# A minibinder against a Thermoanaerobacteraceae phosphoesterase

The binder covered a patch of loops and adjoining helix on a phosphoesterase from Thermoanaerobacteraceae, where aromatic side chains lay among charged ones. All structures and binding effects described here were computed, and none was measured.

Target sequence: MRLFVTSDTHGMIQSVRNILKNLKNIDYIIHLGDYYRDAIELNREFGIPTLYVYGNCDFGDKEKYEKIIDIDGKRILLTHGHKYYVKFEKSIIIEKAREYGVDAVFYGHTHVPLVYNDGDMIVLNPGSPSMPREGSSRTVSIVNIENGIIVPQLLNIDDMEQYIGNKRSGTKN

Starting binder: SHANERRIAALVAGLRKSVPKSDPKKVRTLRILQRQFKRYVRLSREIENSGNPSKYQLEDFPELLEHINHLISQLQQ

Backbone model:
């Protein structure tokens, strides 16, 4: 199972399109909010099953601000993270994720990529592909789930766009 | 502003006296609150001293206040 995870696209999805066109075997697109409508557009364009939550700039039904999904027997908490004050601390979101008993938590809002383990639980922020903060790069994440193992990767968009550009001009990597 | 700083400082001082040292959750929450109040004062000064504060400073400031209010609420229950 291969997940493409993005967040905080803020209506600027051209780099996400570029990356997705050059990736194979994506089973799900996951969008962590700001703006959820970007997820709808990506689903329409690529025909890939798409899951999303609302961010702080999105409005609608309360149940769309947070989801727990099950993929290959792994439970994953999806949240934009703004309701857990993730700009300032992670203890609230970590405690909540442990209360839910999830294997991973995916959050956004900070526009800063982060991946680490809190004990057995994967903690992932894919960053922003369009509006990075704190000197971080434009990023997305690929998450592979096989045989009960979650393997997150952060992808630097600038590096990927150079690779794609070199490939199309006939330049070897 | 200074008025918000004085109000929060008074609340923190009261909570330091009222939080029992035998309640580790509340002790930890109070420690986070004190850290966040220091951040609030620091960011307030940066905004006051800047002729052109960044949009990120202006966005983060009200969220920081919301977080402080949440922590105070947790300690008061």
């Amino acid at each position: 199972m291969r997940l493409f995870v993005t967040s905080d696209t803020h209506g600027m999805i051209q780099s996400v399109r570029n990356i997705l066109k050059n990736l194979k075997n994506i089973d799900y697109i996951i969008h962590l909010g700001d703006y959820y409508r970007d997820a709808i557009e990506l689903n329409r364009e690529f025909g890939i099953p798409t899951l999303y939550v609302y961010g702080n700039c999105d409005f609608g039904d309360k149940e769309k601000y947070e989801k727990i999904i099950d993929i290959d027997g792994k439970r994953i908490l999806l949240t934009h993270g703004h309701k857990y004050y993730v700009k300032f601390e992670k203890s609230i979101i970590i405690e909540k994720a442990r209360e839910y008993g999830v294997d991973a938590v995916f959050y956004g809002h900070t526009h800063v990529p982060l991946v680490y383990n809190d004990g057995d639980m994967i903690v992932l922020n894919p960053g922003s592909p369009s509006m990075p903060r704190e000197g971080s790069s434009r990023t997305v994440s690929i998450v592979n789930i096989e045989n009960g193992i979650i393997v997150p990767q952060l992808l630097n968009i600038d590096d990927m766009e150079q690779y794609i550009g070199n490939k199309r001009s006939g330049t070897k990597n | 502003s200074h008025a918000n700083e004085r109000r929060i400082a008074a609340l923190v001082a009261g909570l330091r006296k009222s939080v029992p040292k035998s309640d580790p959750k509340k002790v930890r929450t109070l420690r986070i609150l004190q850290r966040q109040f220091k951040r609030y004062v620091r960011l307030s000064r940066e905004i006051e001293n800047s002729g052109n504060p960044s949009k990120y400073q202006l966005e983060d400031f009200p969220e920081l206040l919301e977080h402080i209010n949440h922590l105070i609420s947790q300690l008061q229950q």

The binder's helix 3 lay along target residues Y85, K87, F88, E89, H109 and R133, while its helix 2 reached E89 and S91. Because the binder had 77 residues, every higher number below belongs to the target. Each variant was compared with the parent sequence, the best design up to that point.

## I32L, R39P and D60P

In the starting binder, I32 rested against the target's E89, R39 grazed F88, and D60 formed salt bridges with K87 and R133. Predicted binding was weaker with these substitutions. The variant had no reliable placement on the target. Prolines could have disrupted both helices, although no single change could be blamed.

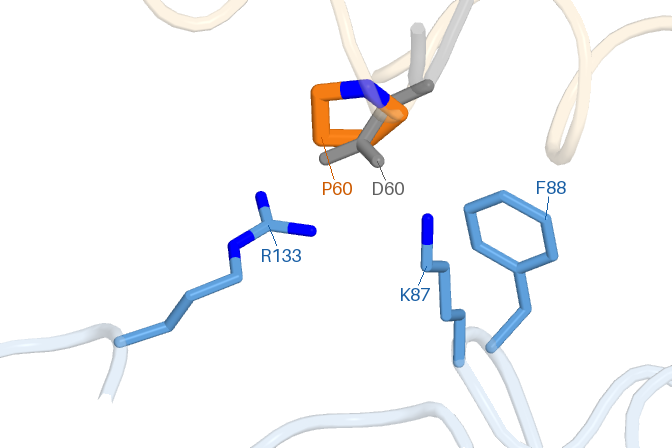
D60P, overlaid on the parent's pose near K87, F88 and R133, with the old side chain gray, the new one orange and target residues blue. These views use one predicted model apiece and draw its polar contacts as dashes; a bond that most other predictions lack is treated as absent in the text.

## I32V, Y56I and E63Q

I32 lay against E89 and Y56 against R133, while E63 touched K87 and F88, paired with K87's charge and hydrogen-bonded to H109. The combination was expected to reduce affinity. Again the binding position was uncertain, possibly because it removed a charge while shrinking two contacting side chains.

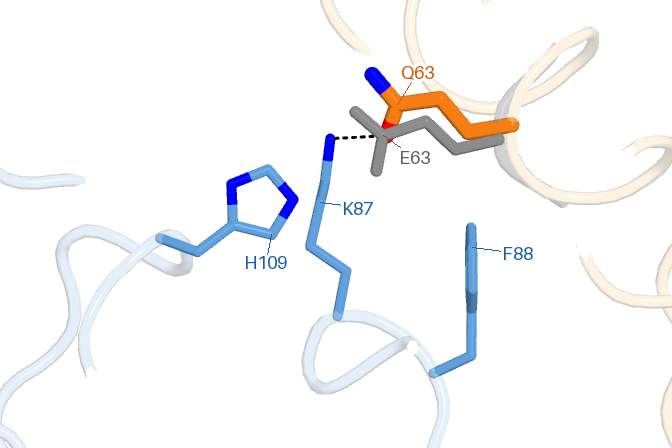
E63Q with target residues K87, F88 and H109.

## Q36S, E63A and H67F

Q36 only brushed F88, E63 engaged K87, F88 and H109, and H67 lay against Y85, F88 and E89, hydrogen-bonding to the last. Predicted binding was stronger, and this variant became the parent sequence.

S36 made no lasting contact and A63 touched only F88. F67 gave up the hydrogen bond but kept histidine's neighbors and added I92, while the binder's R35 gained a salt bridge to E89. A nonpolar ring plausibly suited this largely hydrophobic spot, though its contribution was not isolated.

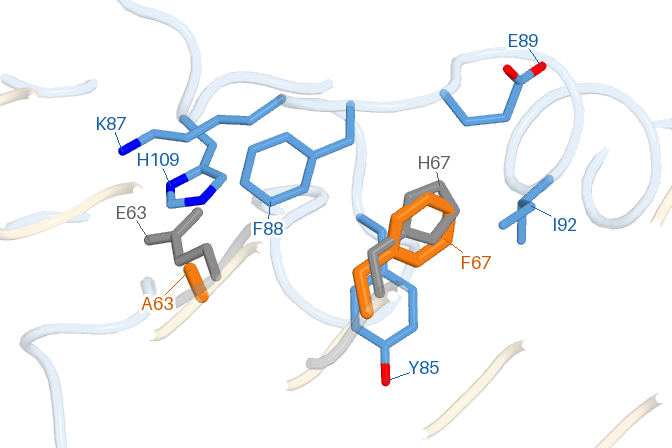
H67F and E63A with target residues Y85, K87, F88, E89, I92 and H109.

## D60F

In the new parent, D60 formed a salt bridge with the target's K87. Phenylalanine here was expected to reduce affinity. It leaned on F88, while the binder's R39 lost its own contact with that ring. The new packing apparently could not repay the loss of a charge pair.

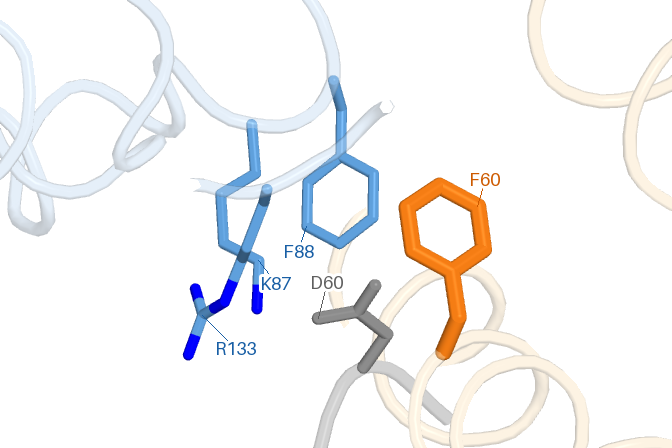
D60F with target residues K87, F88 and R133.

## L64V

The binder's L64 sat against F88. With valine, predicted binding was weaker. V64 still reached the ring, so the contacts alone did not explain the result; a shorter, β-branched side chain may have fitted less snugly or favored the helix less.

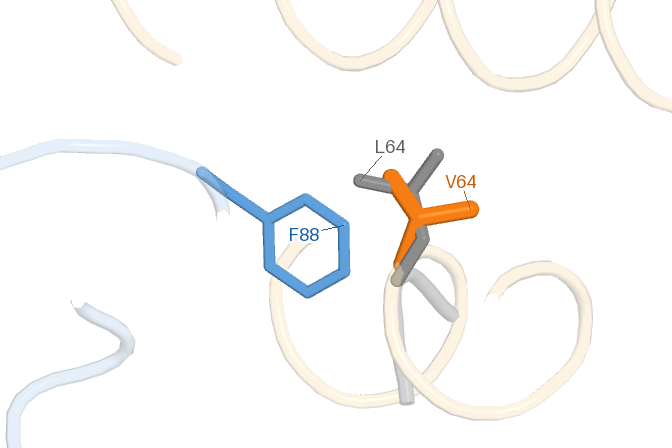
L64V with the target's F88.

## D60G

This substitution replaced the aspartate paired with K87 by glycine. Predicted binding was much weaker, and no dependable binding position emerged. Glycine removed the charge and probably also loosened helix 3.

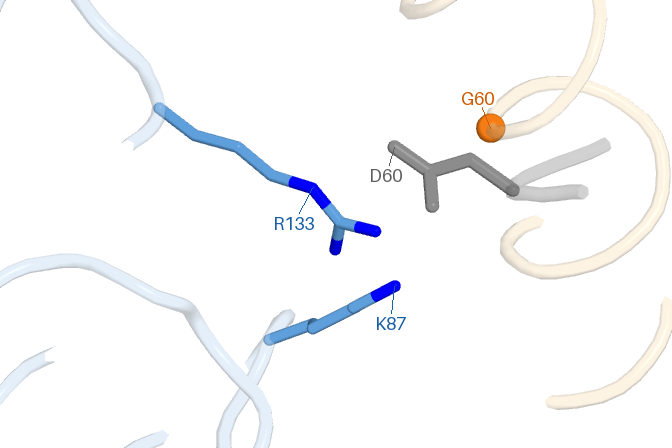
D60G with target residues K87 and R133.

## Y56D, L64M and H70I

Y56, L64 and H70 rested on the target's R133, F88 and Y85, respectively. Together the substitutions were expected to reduce affinity. Each new residue kept its partner, and D56 even added a salt bridge to R133, so the contacts offered no clear cause.

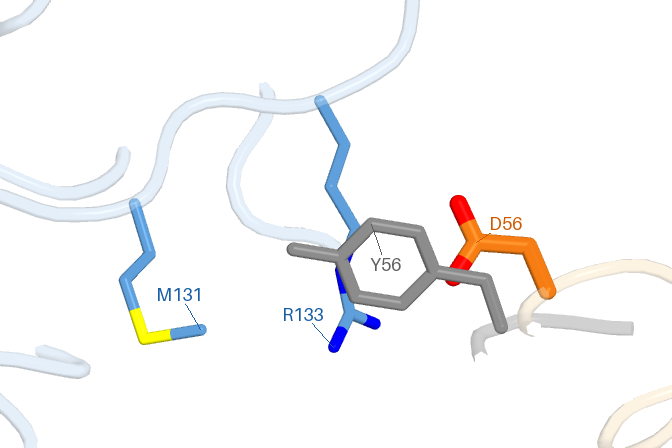
Y56D with target residues M131 and R133.

## A63E

A63 touched only F88, and this substitution restored the starting glutamate. Predicted binding was much stronger, making this the parent sequence. E63 lay against both K87 and F88 and recovered its salt bridge to K87. Its charge and reach were the likely reasons, and the earlier three-substitution variant had presumably improved despite E63A.

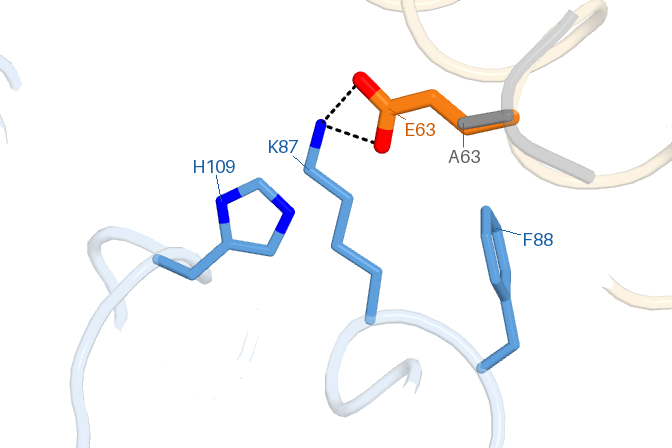
A63E with target residues K87, F88 and H109.

## D60N, E63D and L64H

D60 now paired with both K87 and R133, E63 paired with K87, and both E63 and L64 touched F88. These changes were expected to reduce affinity sharply.

N60 kept only a hydrogen bond to K87, while D63 retained the salt bridge and F88 contact. H64 still met F88, and the binder's R39 exchanged its packing there for a backbone hydrogen bond. Lost charge, shorter reach and a more polar neighbor for F88 could each have contributed.

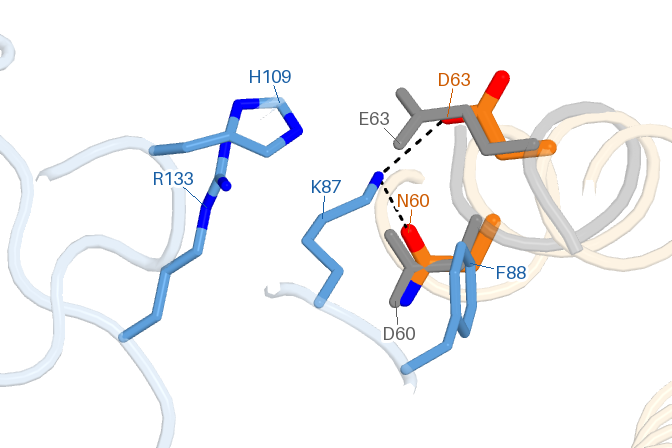
E63D and D60N with target residues K87, F88, H109 and R133.

## R39M, D60Y and L64Y

R39 and L64 both contacted F88, and D60 bridged K87 and R133. The variant's predicted binding was far weaker. Both tyrosines met F88, and Y60 also touched K87, but M39 had no stable partner. The binder's R28 also lost its hydrogen bond to S91, and E63 its packing against K87. Bulky rings may have crowded the site while sacrificing the aspartate's salt bridges.

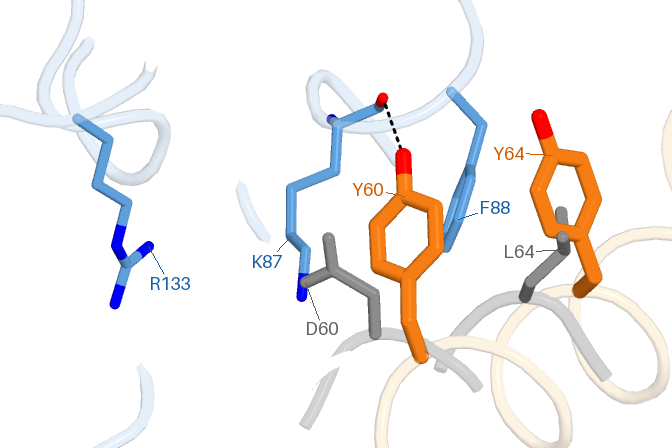
D60Y and L64Y with target residues K87, F88 and R133.

## S36Q, H70S and Q76R

Neither S36 nor Q76 had a persistent target contact, whereas H70 lay against Y85. This set was expected to enhance affinity and was carried forward as the parent sequence.

The restored Q36 hydrogen-bonded to the backbone of F88, as did R39. S70 still touched Y85, and R76 remained without a partner. D60 gained contact with F88, and E63 regained its hydrogen bond to H109 while losing packing against K87. The added hydrogen bonds may have helped, but credit could not be divided among the substitutions.

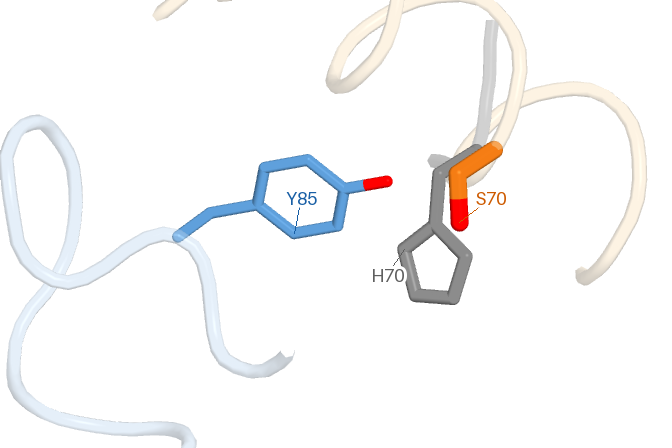
H70S with the target's Y85.

## I32T, K55P and D60E

I32 rested on E89, K55 skimmed M131, and D60 touched F88 while bridging K87 and R133. Predicted binding was considerably weaker. T32 hardly reached E89, P55 had no lasting contact, and R39 lost its backbone hydrogen bond. E60 still touched F88 but formed neither salt bridge, suggesting that length mattered as well as charge, although the proline might also have distorted the helix.

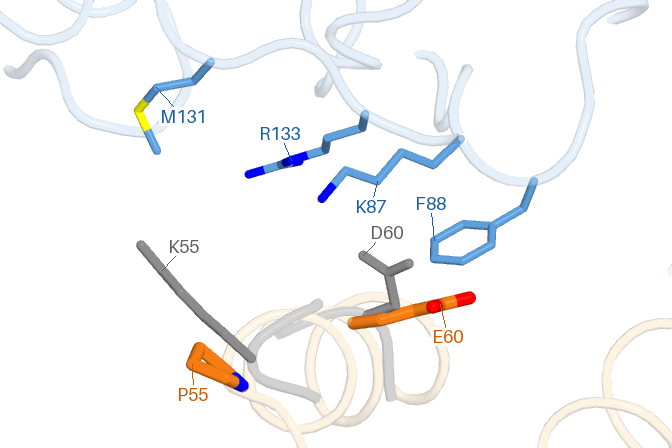
D60E and K55P with target residues K87, F88, M131 and R133.

## Q34I, Y56E and S70D

Q34 had no regular target partner, Y56 lay against R133, and S70 against Y85. Predicted binding was essentially unchanged, so the parent sequence was retained. I34 likewise found no partner, and E56 and D70 kept their predecessors' contacts. These positions appeared tolerant, unless opposing effects had cancelled.

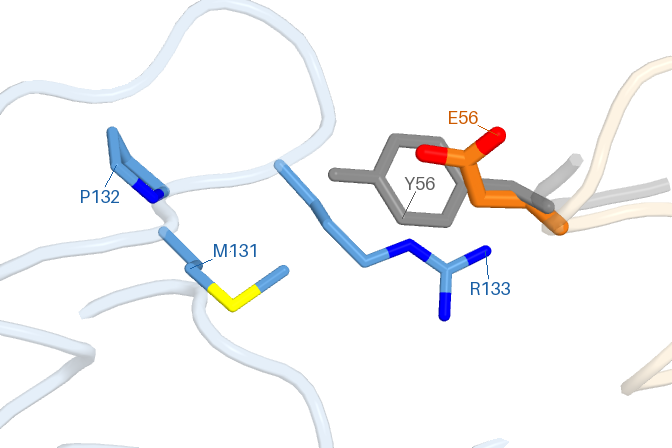
Y56E with target residues M131, P132 and R133.

## R28I, Q36R and E66D

R28 by now formed a salt bridge with the target's E95, Q36 hydrogen-bonded to the F88 backbone, and E66 just reached Y85. A large reduction in affinity was expected from these substitutions.

R36 kept the backbone bond and added F88 packing and a salt bridge to E89, while D66 hydrogen-bonded to Y85. However, I28 had no stable contact and R39 lost its bond to the F88 backbone. Those losses may have outweighed the gains.

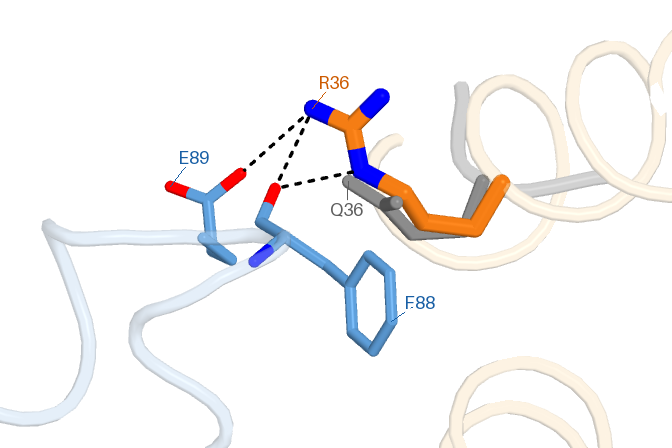
Q36R with target residues F88 and E89.

## R35A

The binder's R35 formed a salt bridge with E89. Alanine was expected to reduce affinity, and the parent sequence stood. A35 made no sustained contact, suggesting that the charge pair had been useful.

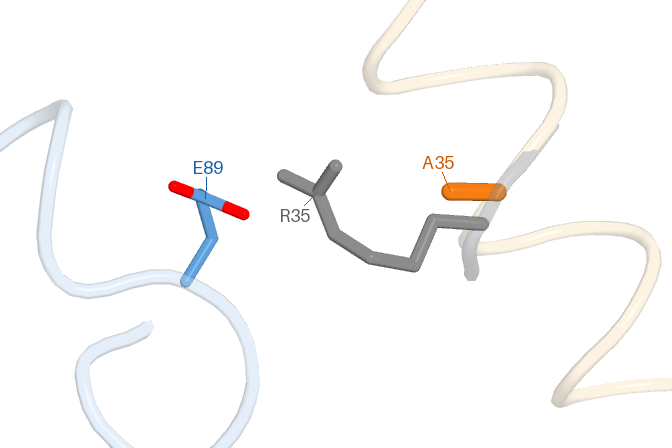
R35A with the target's E89.

## What the predictions favored

The best design came from the S36Q, H70S and Q76R variant. It differed from the start by H67F, H70S and Q76R, with a confidently modelled interface and much stronger predicted binding.

Final binder: SHANERRIAALVAGLRKSVPKSDPKKVRTLRILQRQFKRYVRLSREIENSGNPSKYQLEDFPELLEFINSLISQLRQ

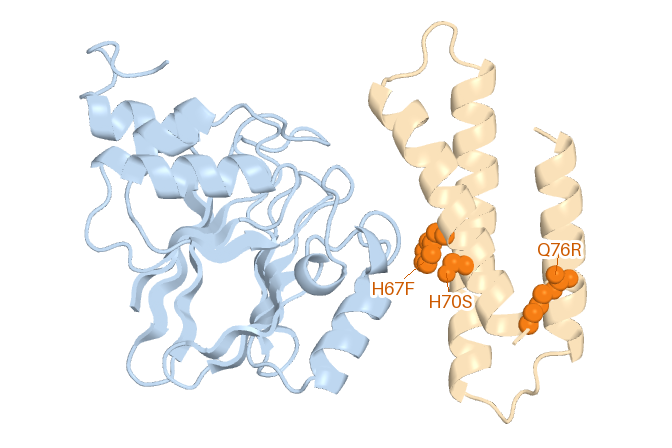
The final complex, with the target pale blue, the binder pale orange and side chains that differ from the start as orange spheres.

The predictions favored a binder that enclosed the target's F88 and matched the charges around it. On helix 3, that meant aspartate at 60 for K87 and R133, glutamate at 63 for K87 and H109, and leucine at 64 against F88, each supported by single substitutions. Phenylalanine at 67, among Y85, F88, E89 and I92, was favored but never tested alone.

On helix 2, the favored design offered arginine at 35 to E89. With less direct evidence, it also used arginine at 28 for E95, isoleucine at 32 against E89, and glutamine at 36 and arginine at 39 for the F88 backbone. Binder positions 56 and 70 seemed more permissive.

The predictions argued against removing the acids at 60 and 63 or the arginine at 35, and against shortening L64. Changing the length of either acid, adding rings at 60 or 64, and putting proline or glycine in the helices also accompanied weaker predicted binding, though mostly in combination with other changes.